# Side-chain replacements in a nanobody against a DUF982 protein

The target was a DUF982 domain-containing protein from Nitrobacteraceae.

Target sequence: MGQMQRFEETEASTFTPVSLGYRQMASSLGKKASMSSDPREIRDLLDLAKSWLLLAENEELMASEARSMSARF

Starting nanobody, numbered sequentially like the target: EVQLVESGGGLVQTGDSLRLSCAASGSLSSLKMMAWFRQAPGKQRELVARVHRIDDTYYADFAKVRFTISRDTAKQTVYLQMSSLRPEDTAVYYCAVVDGNNLYWGQGTQVTVSS

A model of the two together, with the target as the first chain:
Amino acid sequence: MGQMQRFEETEASTFTPVSLGYRQMASSLGKKASMSSDPREIRDLLDLAKSWLLLAENEELMASEARSMSARF
Amino acid sequence: EVQLVESGGGLVQTGDSLRLSCAASGSLSSLKMMAWFRQAPGKQRELVARVHRIDDTYYADFAKVRFTISRDTAKQTVYLQMSSLRPEDTAVYYCAVVDGNNLYWGQGTQVTVSS
């Protein structure tokens, strides 16, 4: 009961359609990396995936801050 | 520690072109990605284009035909060439970079396209 309420109040409620799209791009690159046998390609694909995740996390942080400000009014 | 300076914005007419520039400076360790975002009044900030250090590029659908992202690695500068500008391209354009594991933002440059 308390955990259900905390989960509803957690960071998971800040995902946006934009950030989920970025996370899907990162996931696709991670899958591509897992199928590769070239260490340089694996590193490059994972670096690219990480850049998408950083963009997703920033989008989610900004959405969470905007929602928190809105709730105060 | 990383500083970004955008330039090239301004007031232009429908159909005009602009080139935006963003120079990265400061304590750079591993510059992985450079990107352009934009935010129109009342809208969410949205990705326009990005380029990764392995020369992988990505464009939002609205930018694929009319905009070109490029970089000068020696100057640590990213450009956005915008062509056939329309009033709906009016926005503040932000430079963003990933250096190491951190994302950094510029202050933005205003682009206004009049009818």

All structures and binding outcomes were computed by structure prediction, and none was measured experimentally.

## 1. R50K/N101H/L103I

Once R50K/N101H/L103I was introduced, the predicted interaction with the target weakened sharply. In the starting parent sequence, binder R50 lay against target W52, binder N101 hydrogen-bonded to target K50, and binder L103 rested on target L55 and N58. The mutant could not be placed reliably, so the loss could not be traced to one replacement.

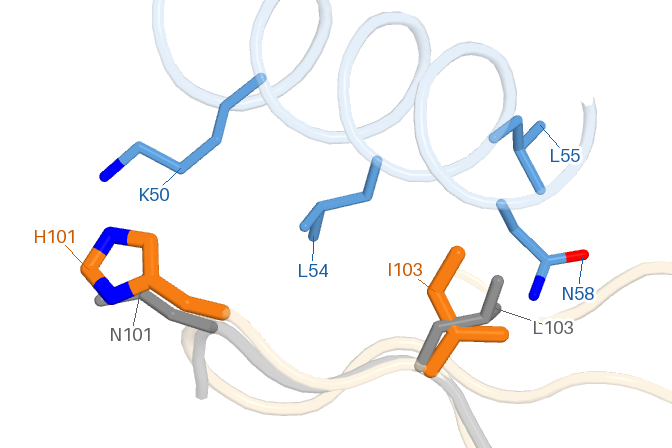
L103I and N101H, laid onto the earlier pose, near target K50, L54, L55 and N58, with old side chains gray, new ones orange and target residues blue. Each close-up shows one of several predicted models, with close polar atoms joined by dashes; the discussion ignores those that don't recur across predictions.

## 2. R50M

Carrying R50M, the modelled complex appeared more stable than that of the parent sequence. Both arginine and methionine at this CDR2 position contacted target W52. Methionine is flexible and uncharged, so it probably covered the indole ring without the cost of partly burying a charge. This mutant became the parent sequence.

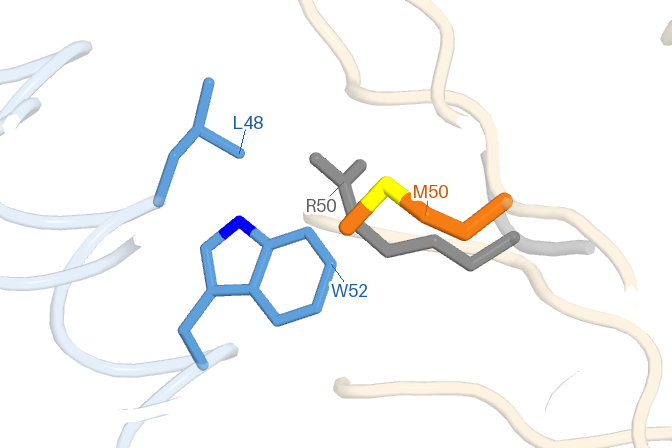
R50M beside target L48 and W52.

## 3. L103E

L103E likely disfavored complex formation, and by a wide margin. The CDR3 leucine had lain against target L55 and N58, whereas the glutamate mutant had no dependable docking position. A carboxylate would be poorly accommodated against target L55, which suggested that this site needed a nonpolar side chain.

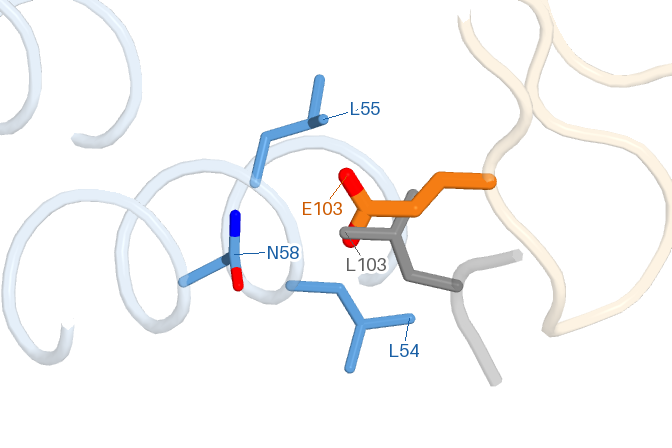
L103E beside target L54, L55 and N58.

## 4. S30D/D56T/N101W

For S30D/D56T/N101W, the prediction was essentially no change in binding. Binder position 30, in CDR1, made no consistent contact as either residue. Binder T56 reached target L48, which D56 had not done in the parent sequence. In CDR3, N101 had only grazed target K50 and L54, while W101 lay against D47 and K50. The added contact brought no net benefit, and the parent sequence was retained.

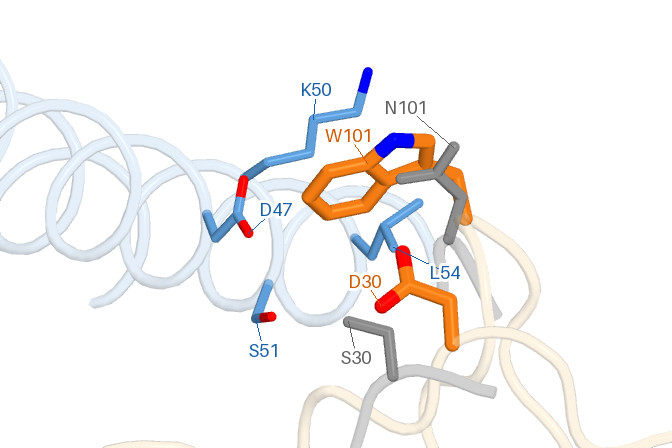
N101W and S30D, shown with target D47, K50, S51 and L54.

## 5. L31I/Y58I/N101W

When L31I/Y58I/N101W was made, predicted binding stayed about level. Binder position 31 remained off the interface, and W101 again met target D47 and K50. The smaller binder I58 kept the tyrosine's contact with target W52 but not with M25.

Elsewhere, binder H52 gained a hydrogen bond to the backbone of target L48, and binder L103 and W105 reached target L54 and L55, respectively. Binder L47 left target Y22. Gains and losses may have offset each other, and the parent sequence stood.

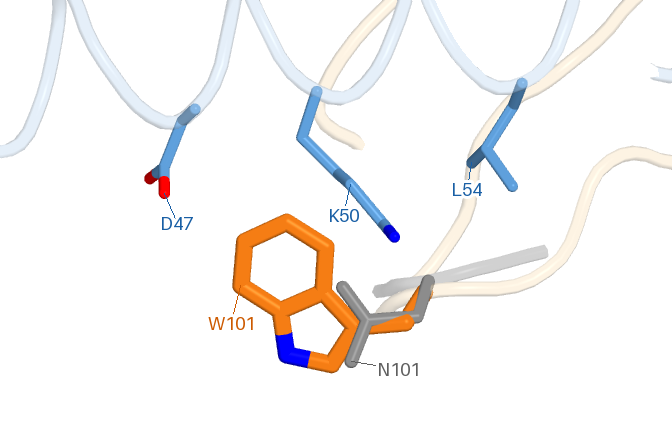
N101W beside target D47, K50 and L54.

## 6. I54P/Y58R/N102H

With I54P/Y58R/N102H introduced, the predicted interaction persisted largely unaltered. Proline gave up the contacts of binder I54 with target D44 and L48. Binder R58 still lay on target W52 but lost M25, and binder position 102 only brushed target L54 as either residue. Binder W105 gained target L55, while binder L47 lost Y22. The original side chains at binder positions 54 and 58 thus seemed dispensable, although the mutant was not adopted.

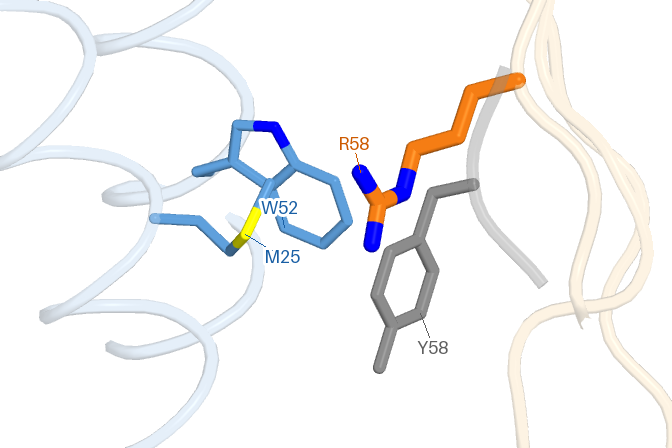
Y58R beside target M25 and W52.

## 7. R53F/Y58F/N101T

Carrying R53F/Y58F/N101T, the modelled complex appeared less stable than that of the parent sequence. Binder R53, in CDR2, had formed salt bridges with target D44 and D47. Phenylalanine instead lay against those aspartates and L48, and the binder shifted. Binder F58 preserved contact with target M25 and W52, while T101 only skimmed target L54. A nonpolar ring against carboxylates was a plausible cause, though it was not tested alone.

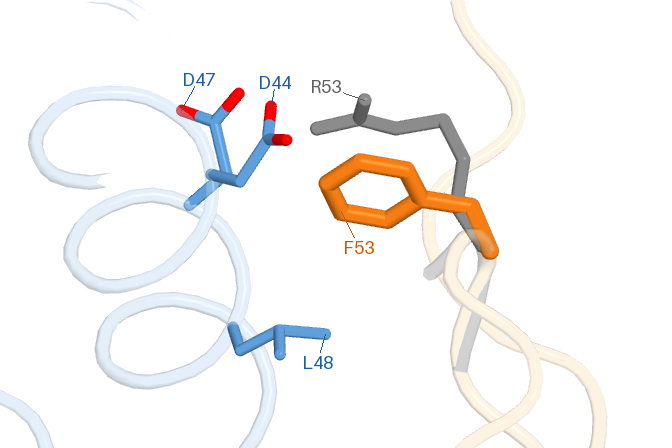
R53F beside target D44, D47 and L48, with the old binder laid onto the new pose.

## 8. S30D/R53G/Y58I

S30D/R53G/Y58I likely favored complex formation, and the mutant became the parent sequence. Binder D30 made no regular contact. G53 surrendered the salt bridges and only grazed target D44, while I58 exchanged target M25 and W52 for a light touch on L48.

The binder settled differently: its L103 reached target L54, and its framework W105 contacted L55 and hydrogen-bonded to N58. Binder L47 and I54 lost target Y22 and D44, respectively. Smaller CDR2 side chains may have allowed this better seating along the target helix, but no single replacement could be credited.

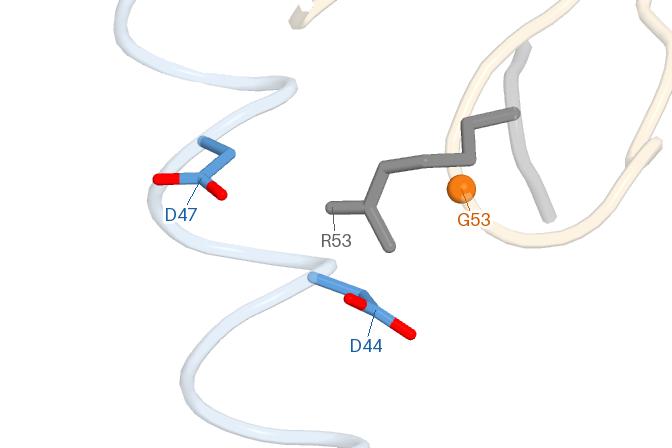
R53G beside target D44 and D47.

## 9. K32Y/H52N/L103F

For K32Y/H52N/L103F, the prediction was much worse binding. In the parent sequence, binder K32 formed a salt bridge with target D47, binder H52 rested on L48, and binder L103 spanned L54, L55 and N58. The mutant yielded no trustworthy arrangement. Loss of the charge pair, reduced cover of target L48 or crowding by phenylalanine could each have contributed.

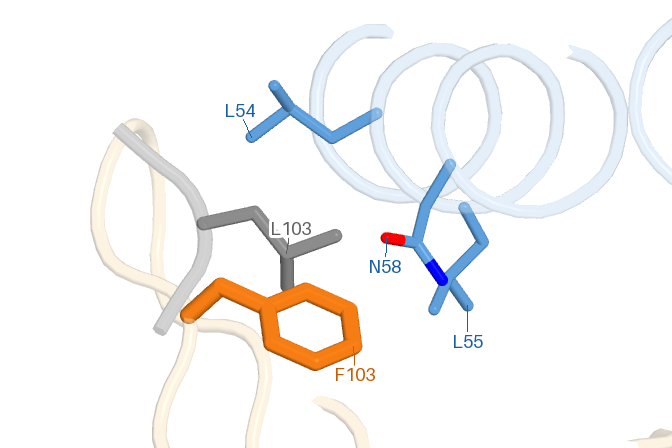
L103F beside target L54, L55 and N58.

## 10. M33Y/I58V/N101M

When M33Y/I58V/N101M was made, predicted binding fell steeply. Binder M33, in CDR1, had lain against target S51 and L55, with binder I58 grazing L48 and binder N101 meeting K50. The mutant's position on the target was uncertain. A rigid tyrosine may have fitted the helix face less well than methionine, but the other replacements could not be excluded.

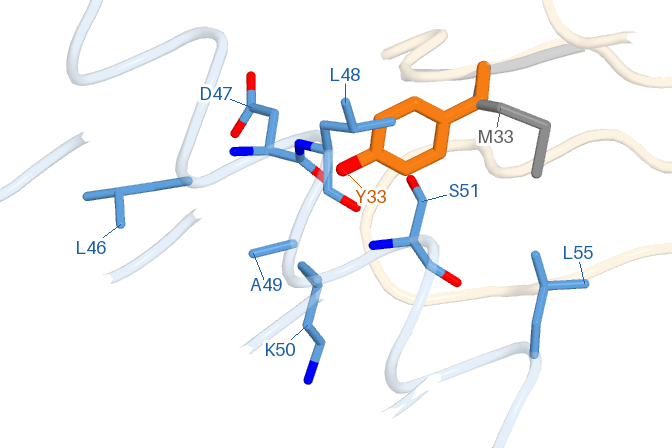
M33Y, laid onto the earlier pose, beside target residues L46 to S51 and L55.

## 11. M50F/I54N/V98S

Once M50F/I54N/V98S was introduced, the predicted interaction weakened greatly, and no reliable complex emerged. Binder I54 had made no lasting contact, but M50 had covered target W52 and V98, in CDR3, had met target S51 and L54. A stiff ring against the tryptophan or a small polar group beside the leucine was therefore the likelier source of the loss.

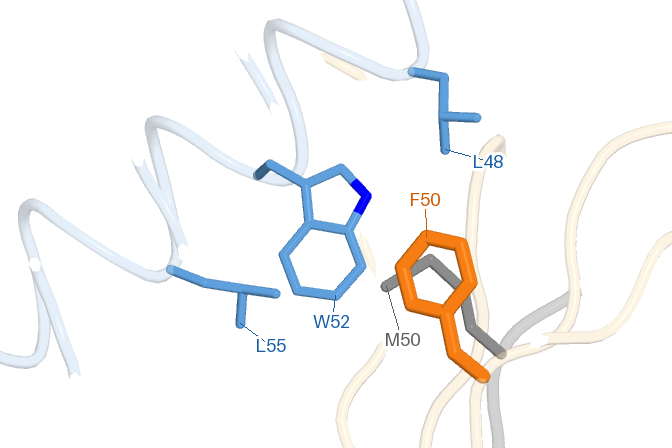
M50F beside target L48, W52 and L55.

## 12. G53I/N101Y/N102T

Carrying G53I/N101Y/N102T, the modelled complex appeared far less stable than that of the parent sequence. Binder I53 lost the glycine's slight contact with target D44. Binder Y101 only brushed target K50 and L54, where asparagine had rested on K50, and position 102 stayed marginal to target L54. The binder moved, and its L103 lost target L54. Added bulk at binder position 53 may have disturbed the seating, although this was not isolated.

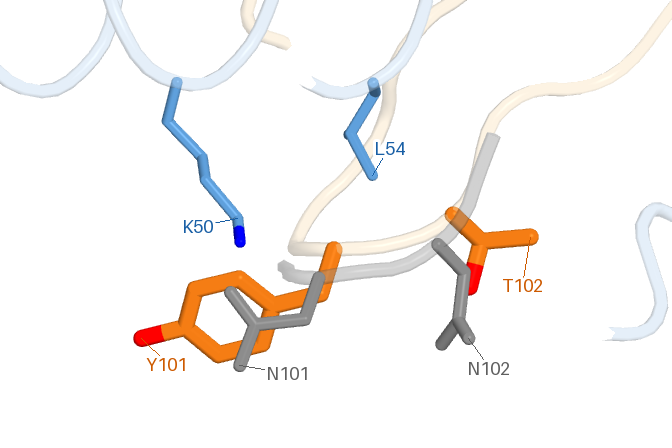
N101Y and N102T beside target K50 and L54.

## 13. N101R

N101R likely left complex formation about the same, and the parent sequence was kept. Binder N101 had contacted target K50, whereas arginine merely skimmed L54, perhaps avoiding the like-charged lysine. The asparagine's contact therefore seemed to contribute little.

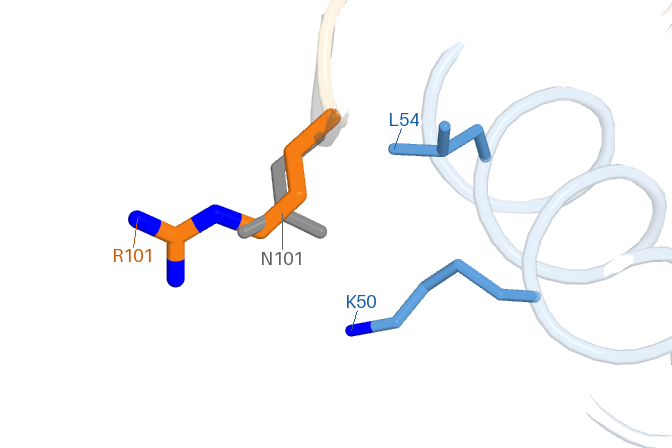
N101R beside target K50 and L54.

## 14. M33F/I54F/L103V

For M33F/I54F/L103V, the prediction was far poorer binding. Binder F33 kept target S51 and L55, V103 kept L54, L55 and N58, and F54 newly reached R40. Binder F37 gained target Y22 and W52, and binder M50 gained L48. However, binder K32 no longer lay against target D47, nor binder V98 against L54. These contacts did not readily explain so large a decline.

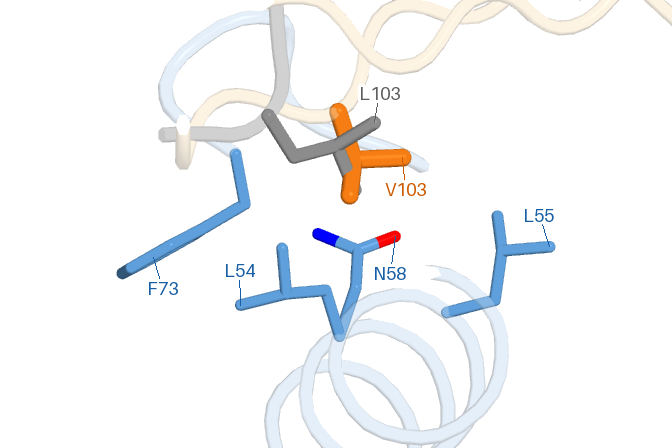
L103V beside target L54, L55, N58 and F73.

## 15. D56T/V98I/N101W

When D56T/V98I/N101W was made, predicted binding rose, and the mutant became the parent sequence. D56T removed a negative charge near target D44, probably easing repulsion, though threonine made no consistent contact. Binder I98 kept target S51 and L54 with a larger nonpolar side chain. Binder W101 extended from target K50 to D47, S51 and L54, its broad ring suited to covering successive helical turns.

Binder H52 gained target D47 and S51, hydrogen-bonding to the serine. Binder M33 lost target S51, L103 lost L54, and K32 kept only its salt bridge to D47. D56T and N101W had brought no net gain in mutant 4, so the benefit may have depended on V98I or on the intervening replacements.

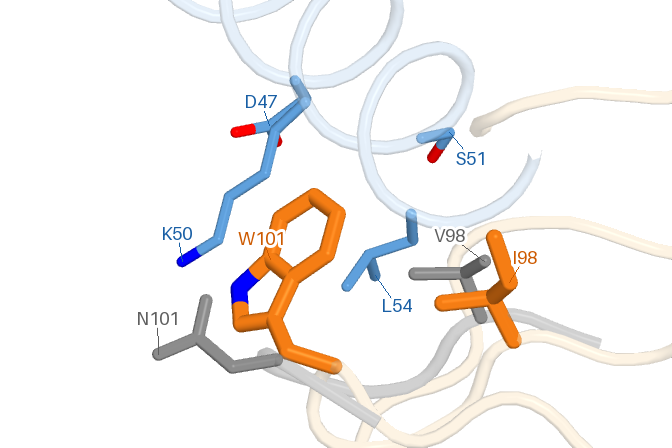
N101W and V98I beside target D47, K50, S51 and L54.

## 16. G53Y/I58Y/N102D

Once G53Y/I58Y/N102D was introduced, the predicted interaction weakened markedly. Binder Y53 lay against target D47 and hydrogen-bonded to D44 and D47, where glycine had made no regular contact. Binder Y58 traded target L48 for M25 and W52, and position 102 stayed off the interface.

Binder L47 and I54 regained target Y22 and D44, but binder Q44 lost V18, and binder H52 lost D47 and its hydrogen bond to S51. The larger CDR2 side chains apparently restored earlier contacts at the expense of more useful ones.

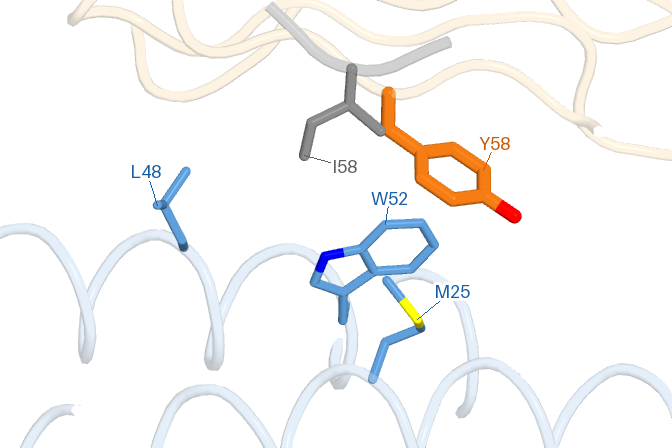
I58Y beside target M25, L48 and W52.

## 17. K32N/H52M/L103S

Carrying K32N/H52M/L103S, the modelled complex appeared much less stable than that of the parent sequence, and its geometry was uncertain. Asparagine could not reproduce the salt bridge from binder K32 to target D47. Methionine lacked the hydrogen-bonding ring of binder H52, which had met target D47, L48 and S51. Serine removed nonpolar cover from target L55 and N58. Any of these could have contributed.

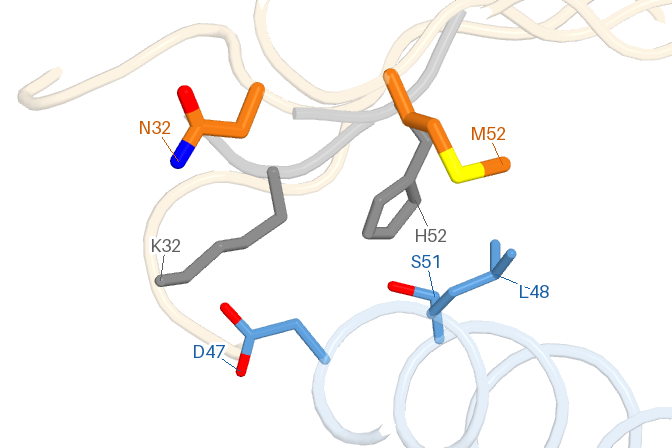
H52M and K32N, laid onto the earlier pose, beside target D47, L48 and S51.

## Final design and interface preferences

The best design was mutant 15, which carried S30D/R50M/R53G/D56T/Y58I/V98I/N101W. It had a confidently modelled interface and was predicted to bind far better than the starting nanobody.

Final sequence: EVQLVESGGGLVQTGDSLRLSCAASGSLSDLKMMAWFRQAPGKQRELVAMVHGIDTTIYADFAKVRFTISRDTAKQTVYLQMSSLRPEDTAVYYCAVIDGWNLYWGQGTQVTVSS

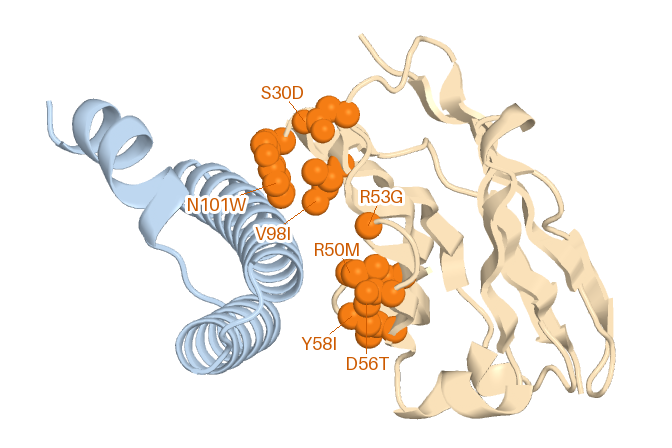
The whole final complex, with the target pale blue, the binder pale orange and side chains that differ from the start as orange spheres.

The predictions favored largely nonpolar cover of the target helix from D47 to N58. The clearest evidence came from single replacements in the binder: methionine was preferred to arginine at position 50, against target W52, and leucine to glutamate at position 103, against L55 and N58. Binder I58 on target L48, I98 on S51 and L54, W101 along D47 to L54, and framework F37 and W105 on L55 extended this cover. Polar support came from binder K32 paired with target D47, H52 bonded to S51, and W105 bonded to N58, while binder Q44 contacted target V18.

The predictions also favored glycine at binder position 53 and an uncharged residue at 56, near target D44. They argued against bulky replacements at binder position 53, aromatic rings at 33 or 50, serine at 98, and any tested replacement of K32, H52 or L103. Apart from L103E, these cautions rested on combined replacements and remained tentative.